Designing a minibinder against a sorting nexin/Vps5-like C-terminal domain

A phenylalanine stands out from the helical face of this target, a sorting nexin/Vps5-like C-terminal domain-containing protein from Mandibulata. The starting design, a 77-residue minibinder, lays its second and third helices across that face. Every structure and binding effect here is computed, not measured.

Target: MEKASKAIRRSGVRLKSLGGGHTDLNLIISELKDVRQAAKAFMQAQSTAAQDMLKWSGSDDNRAVQDIISQLAELNCLWTEVQKEFTESLKDYKYQFEIILEGEKHVDQARNHLIACEQRENKF

Starting binder: MTKEERFEKNLKKVEKLAEEIENGNLSLEEVIKKALEIGALLWAMSVDNPEEAIELYKDLLWGVAEALVKQVKEEQQ

Backbone model:
């Protein structure tokens, strides 16, 4: 009984801290959105620069120049595929945090309902 | 740490890597590895300031391309 009561009181302190955590979760979700948007913009710039570079190298009759620039563009494409996989995984993490935030809202709604019920009972 | 402070810290790392490429007698493989490290840093920095990070990336890529072309043409002489 005493150990369980102490653990419950400690959990209540953590829940109070997590009550401020709605703001922190919203900040994390917003950051993940910003990271995904920045990553997409960066990958688009990578693709555009690689295409511009290939066009630039094609105007040079030197085959060795064309070959080395094509290798550079190919490495850029491989790197972009890794970035795409990472960016896609952030969507899954953002979804998991959104689920947690919704669950915390549900717990808060239930708590507020209990408080309202208690106040009504005490009035009488 | 602010977004500006984080961006500047990473920018110093990019600048150091760029100096190693410019001043070092590096093999092609070593240059490409360091350029990829710079690319990864610029990608991370795009969270803090996307427009500036993209501009730096373009400068990096074109700088590497021009250096490779110069090296290829010198080896042909």
């Amino acid at each position: 009984m005493e150990k369980a009561s102490k653990a419950i009181r400690r959990s209540g302190v953590r829940l109070k801290s997590l009550g401020g955590g709605h703001t922190d979760l919203n900040l994390i979700i917003s950051e993940l959105k910003d990271v995904r948007q920045a990553a997409k913009a960066f990958m688009q710039a990578q693709s555009t620069a690689a295409q511009d570079m290939l066009k630039w190298s094609g105007s040079d009759d030197n085959r060795a120049v064309q070959d080395i620039i094509s290798q550079l563009a190919e490495l850029n494409c491989l790197w972009t595929e890794v970035q795409k996989e990472f960016t896609e995984s952030l969507k899954d993490y953002k979804y998991q945090f959104e689920i947690i935030l919704e669950g915390e809202k549900h717990v808060d709604q239930a708590r507020n309902h209990l408080i309202a019920c208690e106040q009504r009972e005490n009035k009488f | 740490m602010t977004k500006e402070e984080r961006f500047e810290k990473n920018l110093k790392k990019v600048e150091k890597l760029a100096e190693e490429i410019e001043n070092g007698n590096l093999s092609l493989e070593e240059v490409i590895k360091k350029a990829l490290e710079i690319g990864a840093l610029l990608w991370a920095m795009s969270v803090d300031n996307p427009e500036e990070a993209i501009e730096l990336y373009k400068d990096l890529l074109w700088g590497v391309a021009e250096a490779l072309v110069k090296q290829v043409k010198e080896e042909q002489q």

Each round modifies the reference, meaning the best design so far. Replaced residues are the binder's, and the residues they contact are the target's.

1. Lys3→Arg in helix 1 comes with Gly39→Ser in helix 2. The lysine only grazes Glu31, and the glycine Phe42. Introduce both and what you get is an improvement in predicted binding. Arg3 forms a salt bridge with Asp34, and Ser39 hydrogen-bonds to Trp79. Either could be responsible, and both enter the reference.

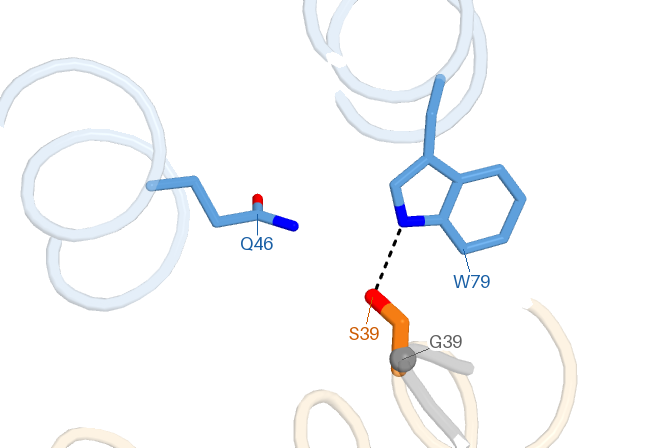
Gly39→Ser beside target Gln46 and Trp79, with the old side chain gray, the new one orange and target residues blue. Each close-up shows one of several predicted models, with close polar atoms joined by dashes; the text counts only contacts that most of the models share.

2. Ala65→Gln changes a helix 3 residue that rests on Met53. In this variant, modelled recognition of the target is far poorer. The glutamine reaches Trp56 and Ile69, while binder Trp62 loses Met53. A long polar side chain probably crowds this hydrophobic spot, and alanine stays.

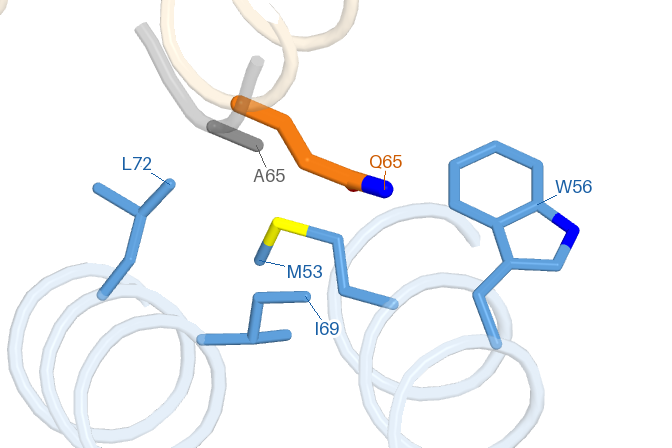
Ala65→Gln with target Met53, Trp56, Ile69 and Leu72.

3. Leu68→Asn alters the helix 3 residue lying against the target's Ile68. Against the reference, the variant loses on predicted affinity. Asparagine still touches Ile68, but an amide is presumably a poor partner for an aliphatic surface. Leucine is kept.

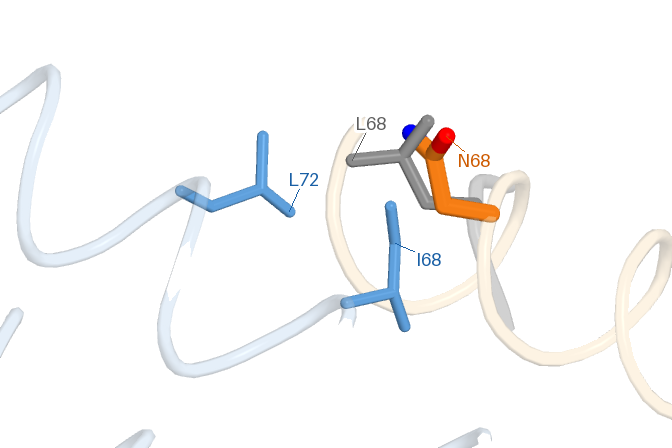
Leu68→Asn with target Ile68 and Leu72.

4. Trp43→Phe shrinks the helix 2 aromatic that sits among Ala39, Phe42, Gln83 and Phe86. Here, computed binding improves. Phenylalanine keeps all those partners, and binder Arg6 gains a salt bridge to Glu31. The smaller ring may let the helices settle more comfortably. This becomes the reference.

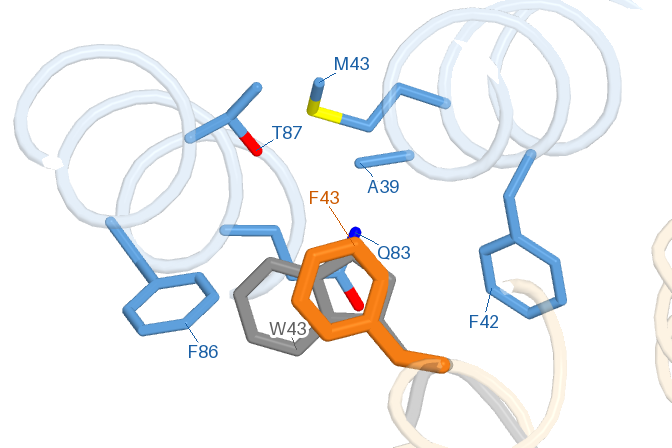
Trp43→Phe, the old binder laid onto the new pose, with target Ala39, Phe42, Gln83 and Phe86.

5. Tyr57→Asn, in helix 3, removes a ring that leans on Phe42 and Gln46 and hydrogen-bonds to Asn76. Make this replacement and you get better predicted binding. Asn57 still touches Phe42 and now hydrogen-bonds to Gln46, as does binder Ser39. A compact polar network around that glutamine seems to outweigh the lost ring. Asn57 is carried forward.

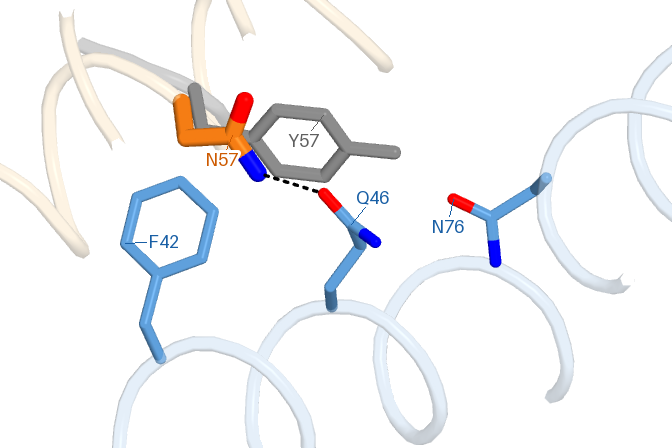
Tyr57→Asn with target Phe42, Gln46 and Asn76.

6. Asn57→Ser shortens the residue now engaging Phe42 and Gln46. In the serine variant, predicted recognition is poorer. The Phe42 contact survives, but the Gln46 hydrogen bond goes, along with salt bridges from binder Arg6 and Lys73. Serine is probably too short to reach, so asparagine remains.

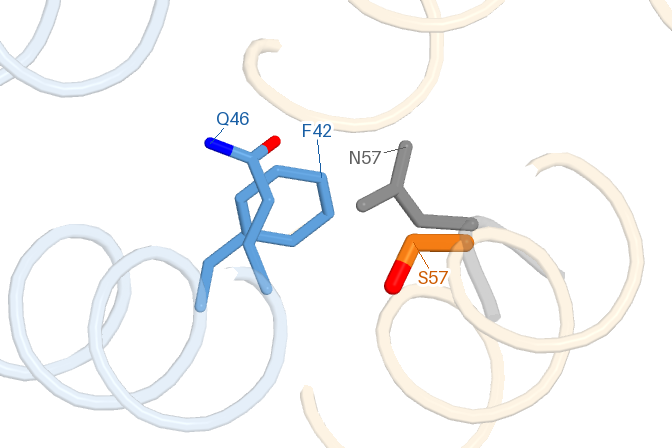
Asn57→Ser with target Phe42 and Gln46.

7. Ser39→Asp puts a charge where the hydroxyl bonds to Gln46 and Trp79. Against the reference, this variant loses on computed affinity. Aspartate still touches Trp79 but trades those hydrogen bonds for one to Gln83, and binder Ala40 comes off Trp79. The site likely prefers a small neutral group, and serine stays.

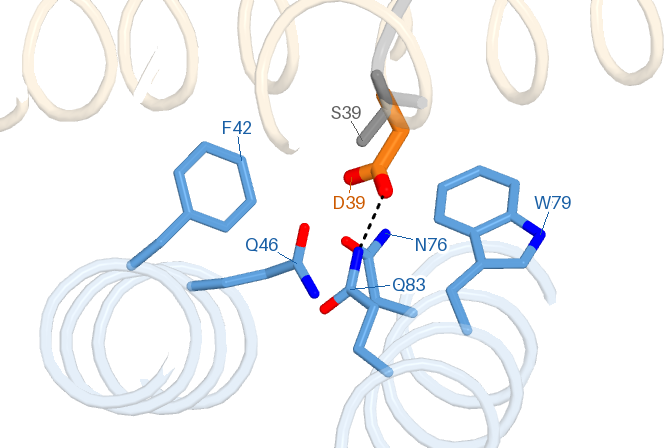
Ser39→Asp with target Gln46, Trp79 and Gln83.

8. Phe43→Met swaps the ring among Ala39, Phe42, Gln83 and Phe86 for a flexible chain. With this replacement, modelled binding suffers. Methionine misses Phe86, which suggests that a flat ring spans the pocket better. Phenylalanine is retained.

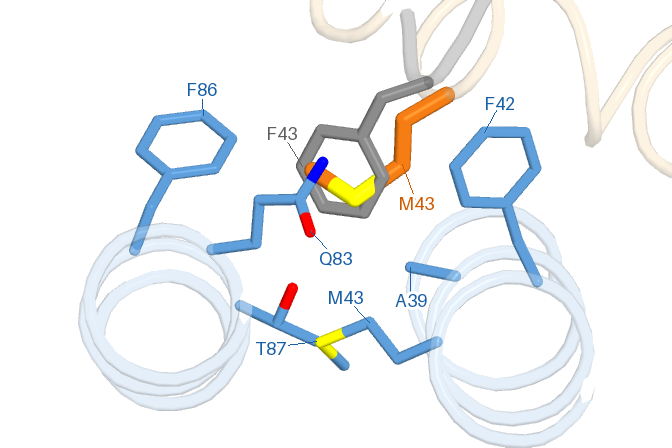
Phe43→Met with target Ala39, Phe42, Gln83 and Phe86.

9. Ala65→Leu puts a larger hydrophobe over Met53. Introduce it and what you get is a steep decline in predicted binding. Leucine adds Trp56, Ile69 and Leu72, but binder Val69 loses Trp56. Since glutamine also fares badly here, size looks more important than polarity. Alanine stays.

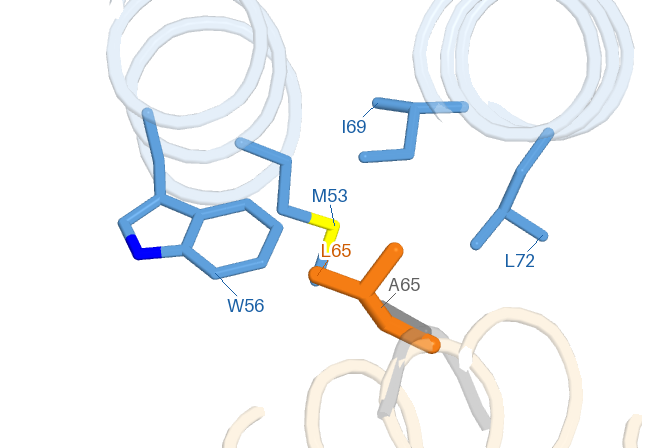
Ala65→Leu with target Met53, Trp56, Ile69 and Leu72.

10. Leu42→Met in helix 2 is paired with Ile54→Val in helix 3. Both original residues touch Phe42, and the isoleucine also covers Ala41 and Ala45. In the double variant, computed recognition is much poorer. Both replacements keep Phe42, but valine leaves the alanines, and the Arg3–Asp34 and Arg6–Glu31 bridges from helix 1 break. Lost packing at 54 is a plausible cause, though the methionine may contribute. Neither is kept.

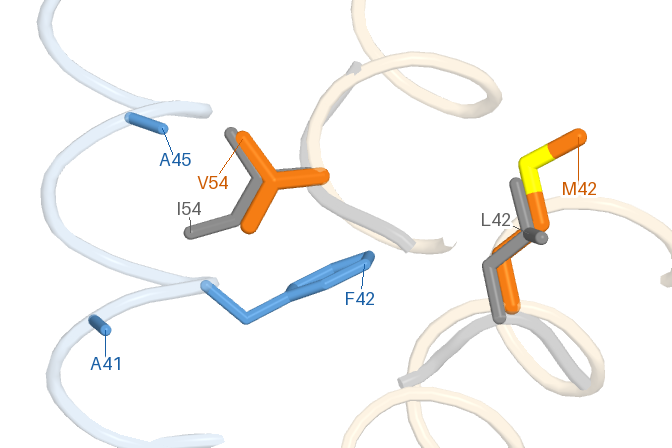
Leu42→Met and Ile54→Val with target Ala41, Phe42 and Ala45.

11. Glu51→Asp shortens a helix 3 residue with no lasting target contact. Against the reference, it roughly ties on predicted affinity. Aspartate finds no partner either and preserves the charge, so there is probably little for the interface to notice. The reference stands.

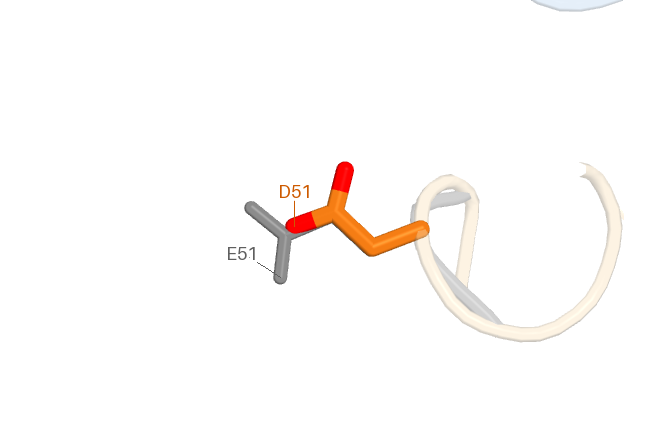
Glu51→Asp, with no target residue near enough to draw.

12. Leu28→Arg changes a helix 2 residue that also lacks a steady partner. As for modelled binding, it is essentially unaffected. Arginine reaches Ile68, while binder Trp62, Leu68 and Val69 lose Asp52, Leu72 and Trp56 respectively. The contacts do not explain why this costs so little. Leucine remains.

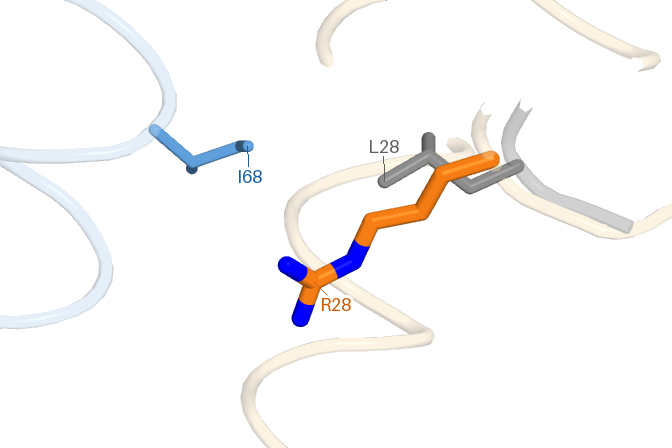
Leu28→Arg with target Ile68.

13. Val69→Leu enlarges the helix 3 residue nestled against Trp56, Val65 and Ile69. Put it in and you get a large drop in predicted binding. Leucine exchanges Ile69 for Ile68, and the distant helix 1 salt bridges disappear. The extra bulk may shift the whole binder, and valine is kept.

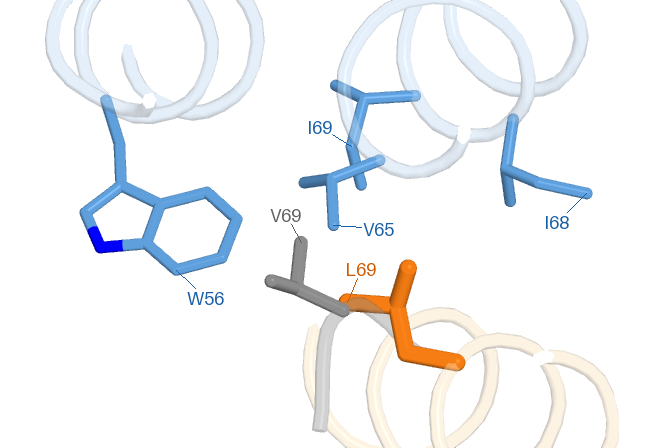
Val69→Leu with target Trp56, Val65, Ile68 and Ile69.

14. Ser46→Lys in helix 2 comes with Ile54→Thr. The serine touches Ala38 and Phe42, and the isoleucine Ala41, Phe42 and Ala45. In this variant, predicted recognition is far poorer. Lysine adds Ala39, but threonine holds only Phe42, and the helix 1 bridges vanish. Shortening residue 54 is again suspect, although a bulky charge at 46 could do as much harm. Both are dropped.

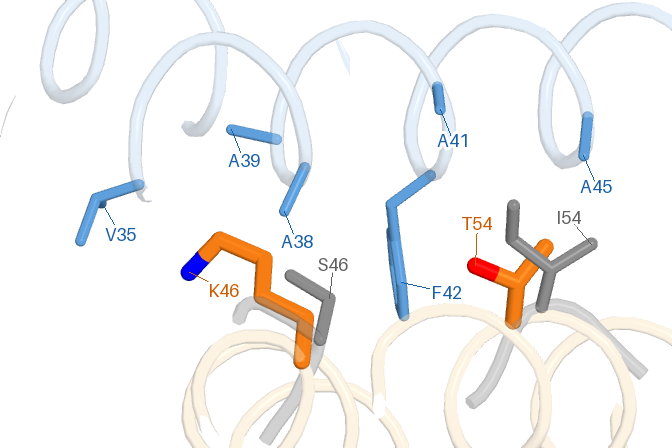
Ser46→Lys and Ile54→Thr with target Ala38, Ala39, Ala41, Phe42 and Ala45.

15. Leu61→Trp enlarges a helix 3 residue that now touches Met53. Against the reference, the variant about ties on computed affinity. The indole leaves Met53 for Leu72, Leu75 and Asn76, apparently exchanging one useful surface for another. Leucine stays.

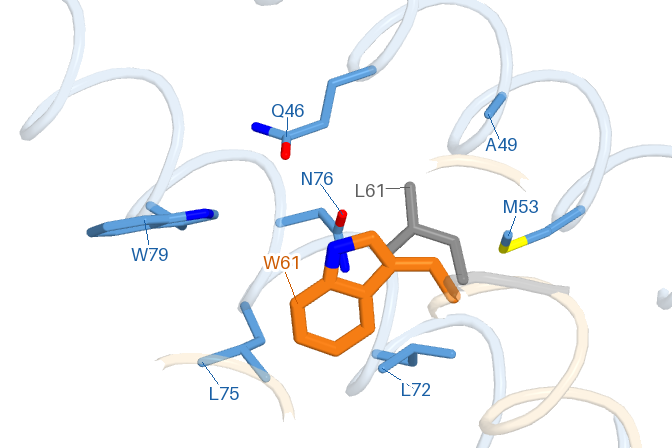
Leu61→Trp with target Met53, Leu72, Leu75 and Asn76.

16. Asn57→Lys and Leu61→Glu arrive together. The asparagine touches Phe42 and bonds to Gln46, while the leucine lies on Met53. With this pair, predicted binding suffers badly. Both new residues hydrogen-bond to Asn76 and keep their old neighbors, but the hydrogen bond from 57 to Gln46 is gone. Burying charges here may cost more than the new bonds return, though the blame cannot be divided. Neither is adopted.

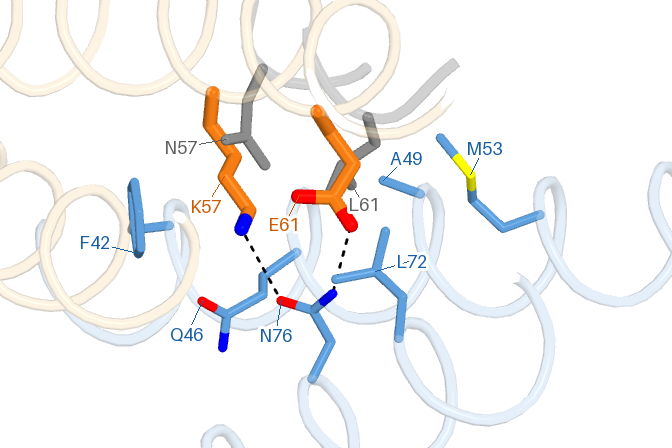
Asn57→Lys and Leu61→Glu with target Phe42, Gln46, Met53 and Asn76.

17. Phe43→Tyr is combined with Ala53→Val in helix 3. The ring sits among Ala39, Phe42, Gln83 and Phe86, and the alanine touches Phe42. Introduce both and what you get is a sharp decline in modelled binding. Their contacts persist and tyrosine adds a hydrogen bond to Thr87, but binder Asn57 loses its bond to Gln46, and binder Arg3 and Val47 lose Asp34. Either enlargement could disturb the fit around Phe42, and neither is kept.

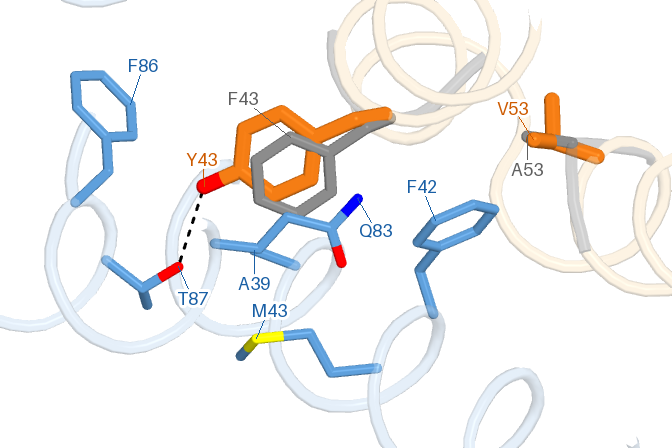
Phe43→Tyr and Ala53→Val with target Ala39, Phe42, Gln83, Phe86 and Thr87.

The best design is therefore the one from round 5, carrying Lys3→Arg, Gly39→Ser, Trp43→Phe and Tyr57→Asn. It is predicted to bind far better than the start, with a confidently modelled interface.

Final binder: MTREERFEKNLKKVEKLAEEIENGNLSLEEVIKKALEISALLFAMSVDNPEEAIELNKDLLWGVAEALVKQVKEEQQ

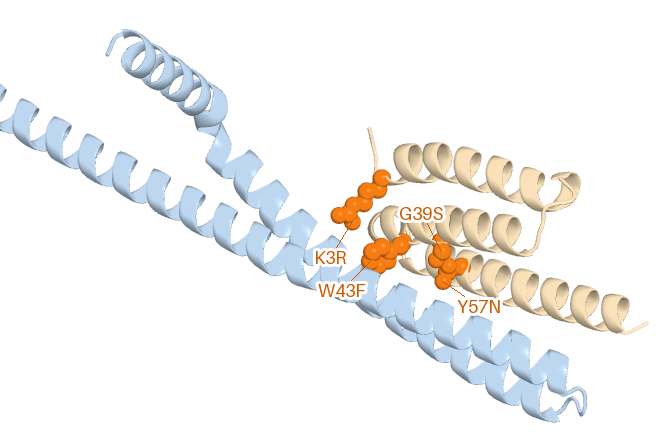
The final complex, with the target pale blue, the binder pale orange and side chains that differ from the start as orange spheres.

What the predictions favor is a close fit around the target's Phe42. At binder position 43, phenylalanine does better than tryptophan or methionine. Binder Leu42, Ser46, Ala53 and Ile54 complete that enclosure and seem best left alone, though they are only tested in pairs. Beside it, the target's Gln46 and Trp79 suit small, neutral hydrogen-bonding partners, serine at binder 39 and asparagine at 57.

Along the target's Met53, Trp56, Ile68 and Ile69, the models favor hydrophobes of the right size on the binder: alanine at 65, leucine at 68 and valine at 69. Position 61 accepts leucine or tryptophan. At the edge, binder Arg3 and Arg6 pair with the target's Glu31 and Asp34, although their own contribution is never isolated.

The things to avoid are extra bulk at binder 65 or 69, a polar residue at 68, an acid at 39, serine at 57, and charges at 57 and 61 together. New contacts alone are a poor guide, since several variants gain them while their predicted binding falls.